Engineer: A bulky tryptophan sits on one strand of the site we're examining. The target is a BLUF domain-containing protein from Novosphingobium, possibly just one domain of it, and the binder is a 90-residue minibinder.

Target sequence: MRLWKLSYTSVAVGSHDEALRQAHEICARSEDRNARIGVSSVLTLHRGRFAQVLEGPEDAVRAALRRIIGDPRHHSLTVLADAPLVSRRYGAWAMAYRDPRAFLSEQLDDILQQTADVVRAMKATWH

Starting binder: MSKKRRATIRLEIPADDGDDEVEIKVEITLDENGNIIGILVDIDDPPDIDVDVIVKARVDDDGYLNVDIDISVNGDEIERKYRIPLSALQ

How do they meet?

Analyst: Every structure and effect on binding here is computed, not measured. That tryptophan is the target's Trp93, and it shares backbone hydrogen bonds with Ala57 in the binder's fourth strand. The binder's third strand pairs similarly with the target's Ser41, Leu43 and Leu45, while its side chains reach a neighbouring helix.

Engineer: Each round mutates the best design so far and is compared with it. What does Asp52 to Ser do, in the binder's fourth strand?

Analyst: It is predicted to be tolerated, with little change, and isn't kept. Aspartate forms a salt bridge with the target's Arg98, whereas serine only brushes Arg98 and Tyr97. That charge pair seems dispensable.

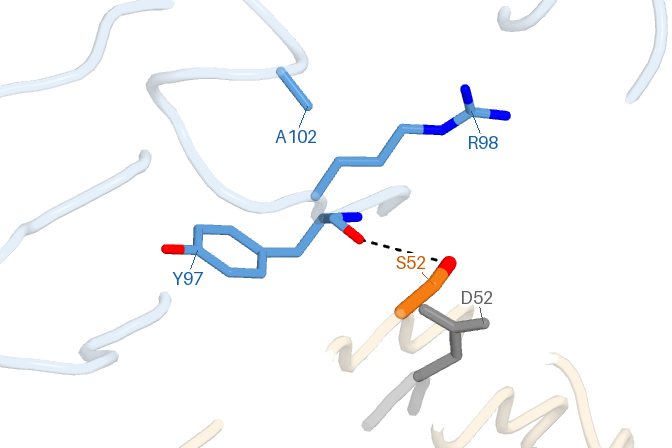
Asp52 to Ser near the target's Tyr97, Arg98 and Ala102, with the old side chain gray, the new one orange and target residues blue. Only one of the repeated predictions is pictured each time, with dashes for its possible hydrogen bonds; some don't hold up in repeat predictions, and the text doesn't count them.

Engineer: And Pro46 to Phe and Pro47 to Leu in a loop, with Val53 to Met in the fourth strand?

Analyst: Together they score far below the starting design. Originally, Pro46's backbone hydrogen-bonds to the target's Arg47, Pro47 grazes that arginine, and Val53 grazes the target's Tyr97. The variant can't be placed reliably. Losing the prolines may loosen the loop, but no mutation is isolated.

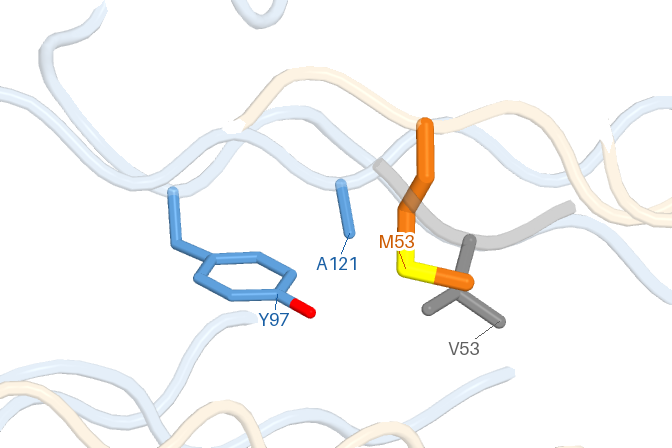
Val53 to Met beside the target's Tyr97 and Ala121.

Engineer: What about Asp31 to Pro, in another loop?

Analyst: That is expected to hurt, and the binding position becomes uncertain. Asp31 has no lasting contact with the target, so contacts don't explain it. Proline's restricted backbone may not suit this loop.

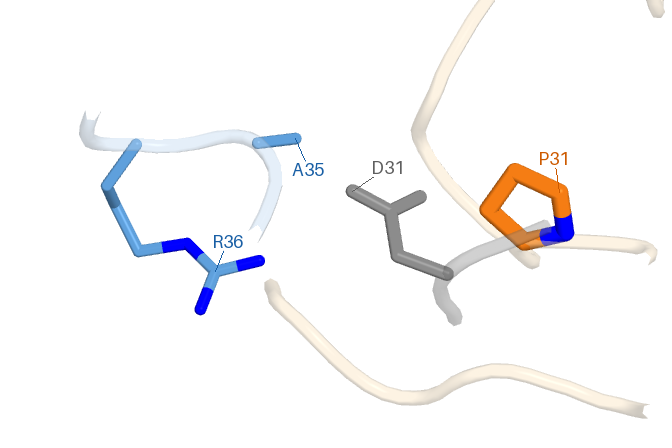
Asp31 to Pro, overlaid on the earlier pose, near the target's Ala35 and Arg36.

Engineer: Val55 to Thr, in the fourth strand?

Analyst: Computed binding goes down. Valine lightly touches the target's Met95, and with threonine no dependable arrangement emerges. Their shapes are similar, so a polar hydroxyl is probably unwelcome beside that greasy methionine.

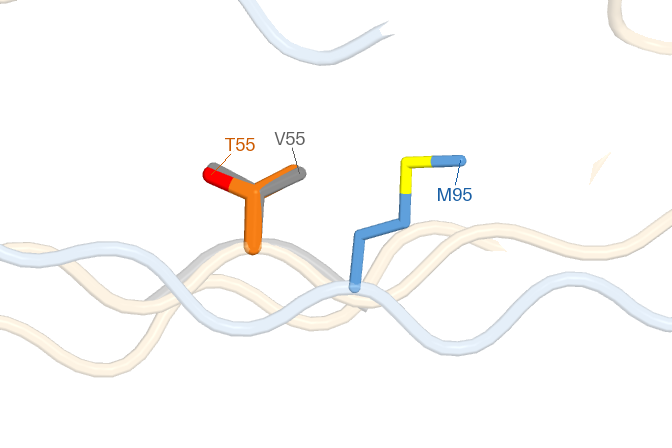
Val55 to Thr, overlaid on the earlier pose, beside the target's Met95.

Engineer: How do Asp42 to Thr, Asp45 to Ser and Lys56 to Glu fare together?

Analyst: The modelled interaction gets weaker. Beforehand, Asp42 hydrogen-bonds to the target's His16, Asp45 engages its His46 and Arg47, and Lys56 rests against its Ala94. Afterwards the pose is too uncertain to read. Serine can't replace Asp45's salt bridge to Arg47, but any of these mutations could be responsible.

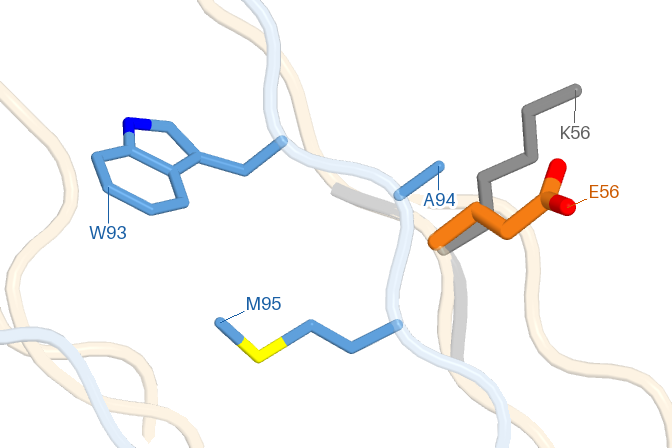
Lys56 to Glu, overlaid on the earlier pose, by the target's Trp93, Ala94 and Met95.

Engineer: Pro47 to Ala, on its own?

Analyst: It scores about level, so the starting design stays. Alanine loses proline's faint contact with the target's Arg47, and the binder's Pro46 loses its hydrogen bond there. The binder's Asp48 gains a salt bridge to that arginine, which may compensate.

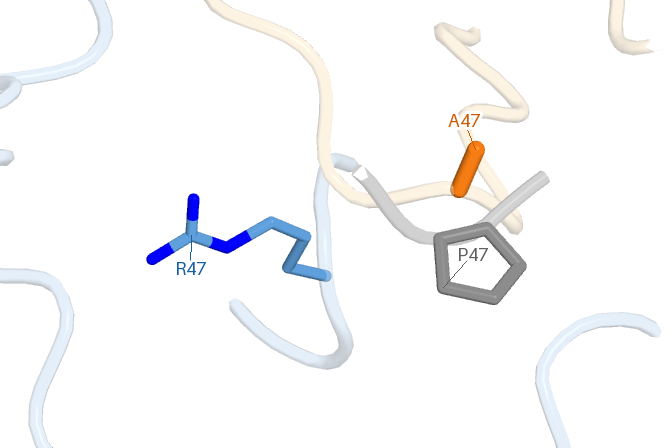
Pro47 to Ala beside the target's Arg47.

Engineer: What happens with Asp52 to Gly?

Analyst: Computed binding goes up sharply, making this the best design so far. The salt bridge to the target's Arg98 disappears, and glycine makes only glancing contacts. Elsewhere, though, the binder's Ile54 and Ser72 now meet the target's Trp126, and its Asp70 pairs with the target's Lys123. Engaging that helix plausibly supplies the gain. Serine also drops the salt bridge, so its removal alone isn't the explanation.

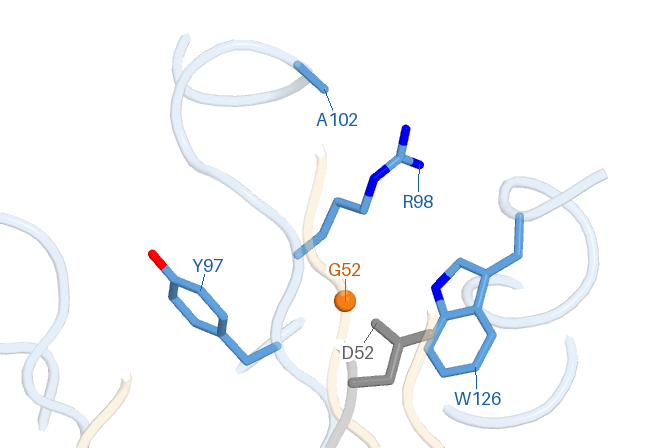
Asp52 to Gly among the target's Tyr97, Arg98, Ala102 and Trp126.

Engineer: With Gly52 carried forward, what does Pro46 to Tyr do?

Analyst: It is predicted to be very damaging. The backbone hydrogen bond to the target's Arg47 survives, but tyrosine adds no contact, and the binder's Ile54 loses the target's Lys123. I infer that proline matters for the loop's shape.

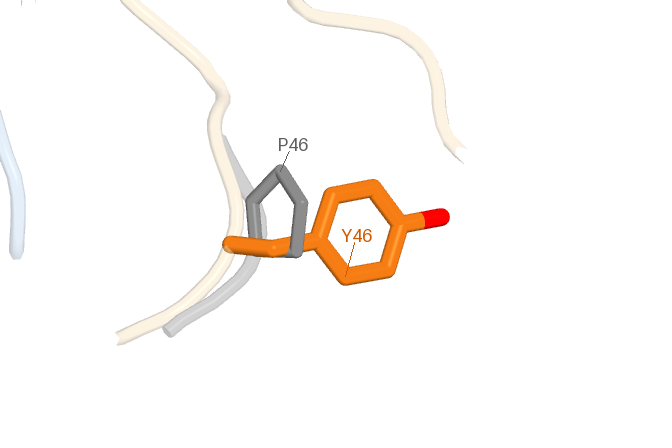
Pro46 to Tyr, with no target residue close enough to be drawn.

Engineer: Arg58 to His, in the fourth strand?

Analyst: The modelled interaction hardly changes, and arginine stays. Both side chains lie against the target's Ala92, so that contact apparently doesn't need arginine's length or firm positive charge.

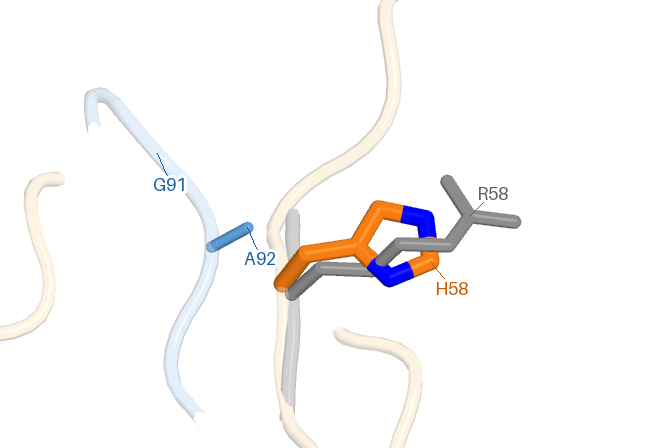
Arg58 to His near the target's Gly91 and Ala92.

Engineer: And Asp50 to Glu, in the loop before that strand?

Analyst: It scores far below the best design so far. Asp50 forms a salt bridge with the target's Arg98, while glutamate merely skims the target's Asp99 and Arg101. The binder also loses its Asp70 and Ser72 contacts with the target's Lys123 and Trp126. The charge is unchanged, so the extra length probably spoils the fit.

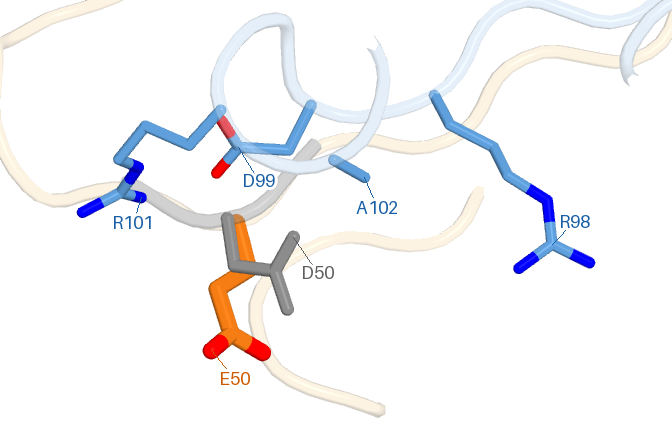
Asp50 to Glu near the target's Arg98, Asp99, Arg101 and Ala102.

Engineer: Val41 to Glu, in the third strand?

Analyst: Computed binding goes down steeply. Valine pairs through its backbone with the target's Leu43 and Leu45, and its side chain nestles against the target's Thr44 and Met95. The glutamate variant finds no trustworthy placement. Burying a charge where the strands join is likely costly.

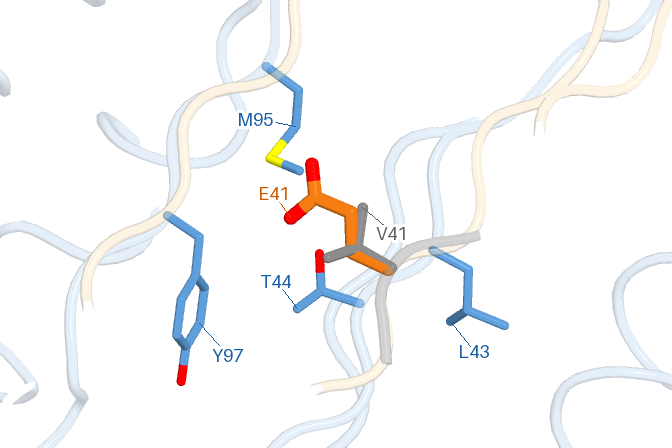
Val41 to Glu, overlaid on the earlier pose, among the target's Leu43, Thr44, Met95 and Tyr97.

Engineer: Now Pro46 to Gly, Gly52 back to Asp, and Ile54 to Val?

Analyst: The combination is expected to hurt badly. Gly46 keeps the backbone bond to the target's Arg47, and Asp52 regains the target's Arg98. But Val54 holds none of isoleucine's contacts with the target's Ala96, Val119, Lys123 and Trp126, and other links to that helix vanish. This resembles an undoing of the Gly52 gain, though the blame can't be apportioned.

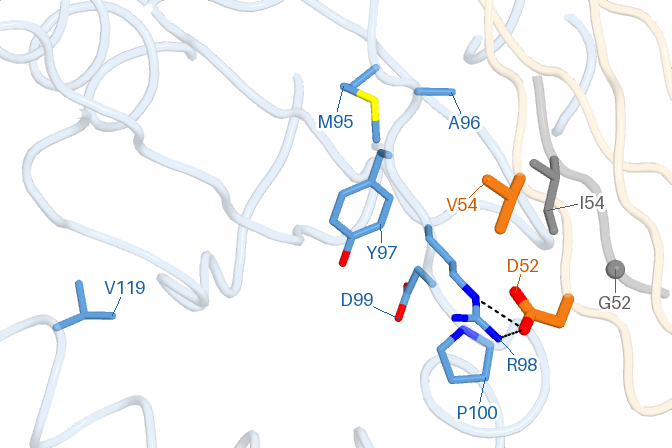
Ile54 to Val and Gly52 to Asp, with the target's Met95 through Pro100 and Val119.

Engineer: What about Lys56 to Leu, in the fourth strand?

Analyst: It is predicted to be advantageous and becomes the best design so far. Leucine keeps lysine's contact with the target's Ala94 and also reaches Thr115 on the target's helix. An uncharged, branched side chain probably suits this largely nonpolar spot better.

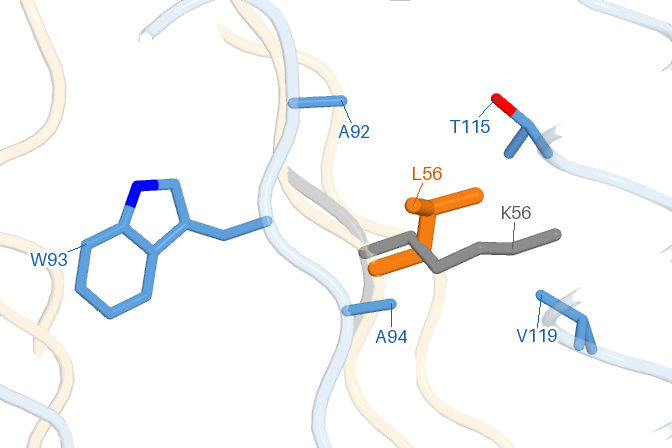
Lys56 to Leu among the target's Ala92, Trp93, Ala94, Thr115 and Val119.

Engineer: Keeping Leu56, how about Ile43 to Val, Ile54 to Val and, in the fifth strand, Asp70 to Arg?

Analyst: The modelled interaction gets much weaker. Val43 keeps isoleucine's contacts, but Val54 loses the target's Lys123 and Trp126. Arg70 touches the target's Met122 instead of pairing with Lys123, and the binder's Asp50 loses its salt bridge. Repulsion between arginine and lysine is plausible, but it isn't tested separately.

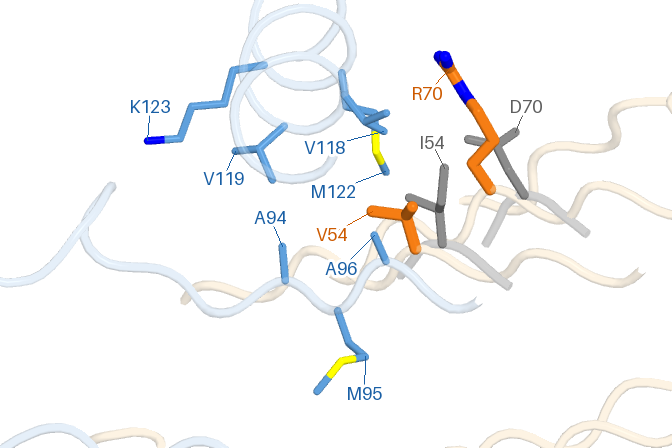
Ile54 to Val and Asp70 to Arg, with target residues including Ala96, Val118, Met122 and Lys123.

Engineer: And Ile54 to Val with Arg58 to Glu and Asp70 to Glu?

Analyst: This set is predicted to be severely damaging. Arg58 has a salt bridge to the target's Asp110 in the current design, which Glu58 loses while meeting the target's Gly91 and Trp126. Val54 and Glu70 both touch the target's Met122 but lose its Lys123. The charge reversal may shift the binder, though the mutations could also act jointly.

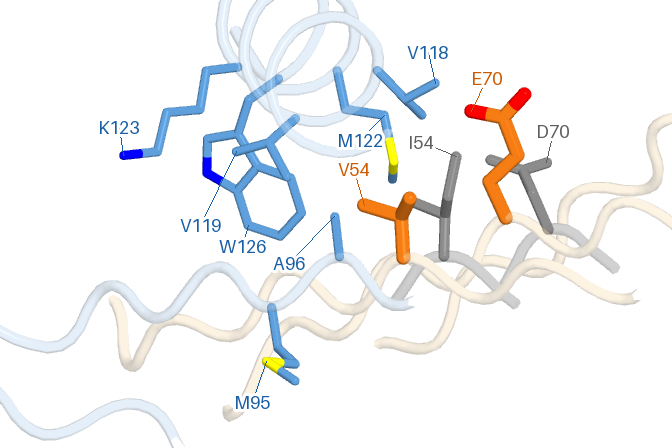
Ile54 to Val and Asp70 to Glu, with target residues including Val119, Met122, Lys123 and Trp126.

Engineer: What of Lys4 to Leu in a loop, Glu27 to Arg in the second strand and Asp42 to Val in the third?

Analyst: Together they score above the best design so far and are all carried forward. Leu4 lies against the target's Asp32 as well as Glu31, and Arg27 preserves the hydrogen bond to its His24. Val42 gives up a hydrogen bond to the target's His16, keeps its Leu20 and adds its Leu45. Valine between leucines makes chemical sense, but the credit belongs to the set.

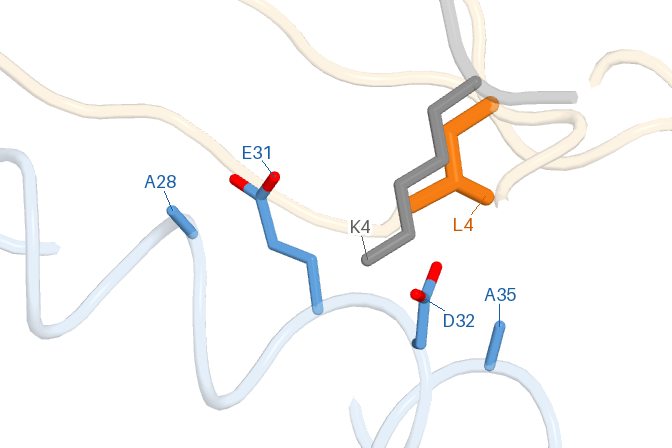
Lys4 to Leu near the target's Ala28, Glu31, Asp32 and Ala35.

Engineer: From there, Met1 to Arg, Gly52 to Phe and Ile54 to Val?

Analyst: Computed binding stays about the same, so none is kept. Position 1 makes no stable contact either way. Phe52 leans on the target's Arg98, while Val54 retains only the target's Ala96. The new ring contact may offset losses along the helix, and position 52 apparently needn't be tiny.

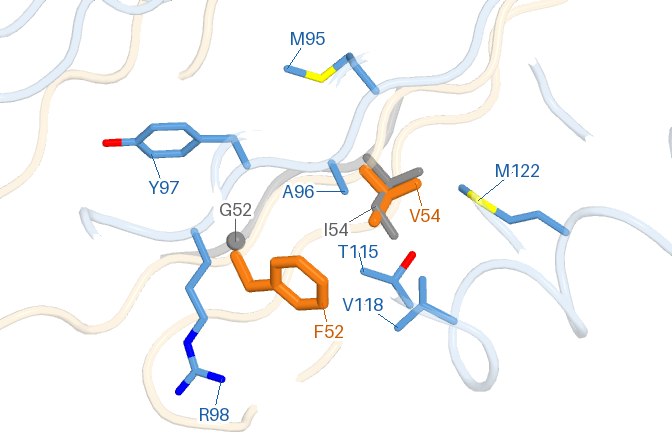
Ile54 to Val and Gly52 to Phe, with target residues including Ala96, Tyr97, Arg98 and Met122.

Engineer: What does Ile54 to Val do alone?

Analyst: It is predicted to be tolerated, without a gain, so isoleucine stays. Valine still reaches the target's Ala96, Lys123 and Trp126, trading Met122 for Val119. The earlier drops involving Val54 therefore probably depend on the accompanying mutations or the earlier background.

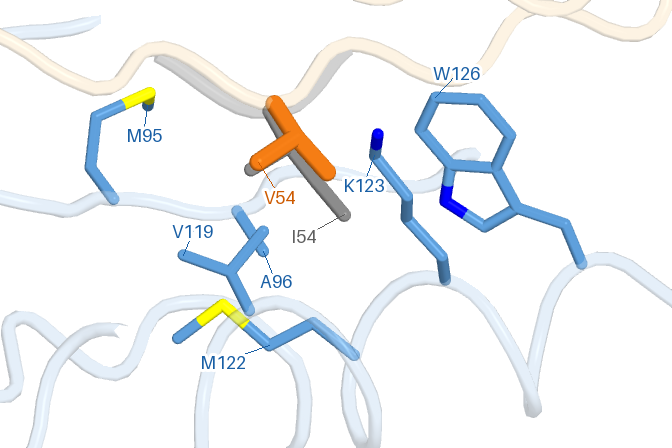
Ile54 to Val among the target's Met95, Ala96, Val119, Met122, Lys123 and Trp126.

Engineer: And Asp70 to Glu alone?

Analyst: It scores about the same and isn't adopted. Glutamate keeps the salt bridge to the target's Lys123 but loses its Trp126, and the binder's Glu77 also pairs with that lysine. Either acid seems to serve here.

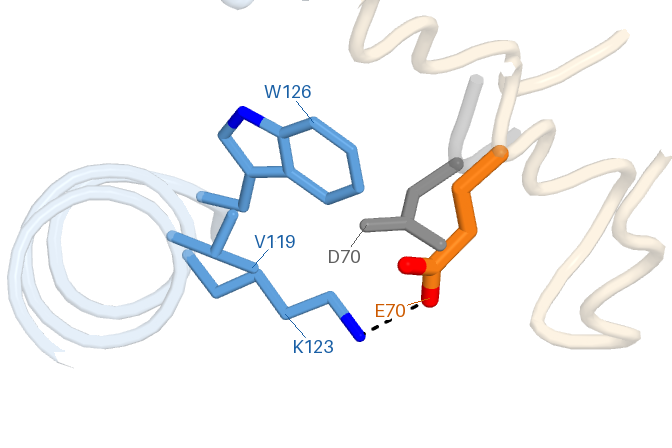
Asp70 to Glu near the target's Val119, Lys123 and Trp126.

Engineer: Which design comes out best overall?

Analyst: The one carrying Lys4 to Leu, Glu27 to Arg, Asp42 to Val, Asp52 to Gly and Lys56 to Leu. It scores far above the start, and its predicted interface is confident.

Final binder: MSKLRRATIRLEIPADDGDDEVEIKVRITLDENGNIIGILVVIDDPPDIDVGVIVLARVDDDGYLNVDIDISVNGDEIERKYRIPLSALQ

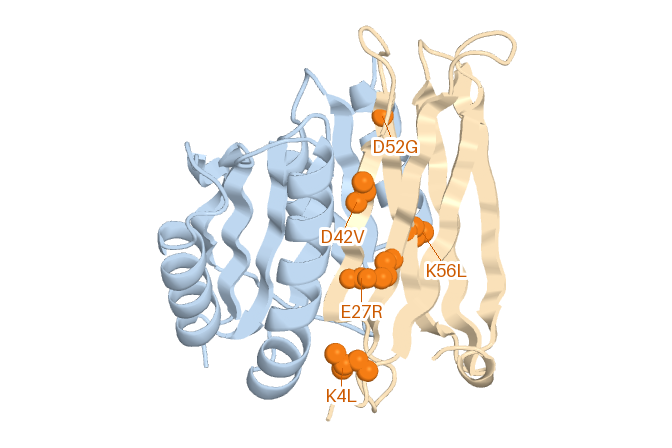
The whole final complex, with the target pale blue, the binder pale orange and side chains that differ from the start as orange spheres.

Engineer: So what does this target want from a binder?

Analyst: The predictions favor backbone pairing with the target's Ser41 to Leu45 and Trp93 to Tyr97, backed by nonpolar side chains. On the binder, that means Val41 and Val55 against the target's Met95, Leu56 by its Ala94 and Thr115, and isoleucine or valine at 54. Val42 by the target's leucines is favored as part of a set with Leu4 and Arg27.

They also favor reaching the target's Lys123 and Trp126, as happens with Gly52, with an acid at binder position 70 for the lysine. In the loop, they favor keeping Pro46 and the short Asp50 facing the target's Arg98. Binder positions 47 and 58 accept alanine and histidine, respectively.

They argue against a charge at binder position 41, a hydroxyl at 55, proline at 31, a longer acid at 50 and replacing Pro46. Charge reversals at 58 and 70 are suspect too, though seen only in combinations.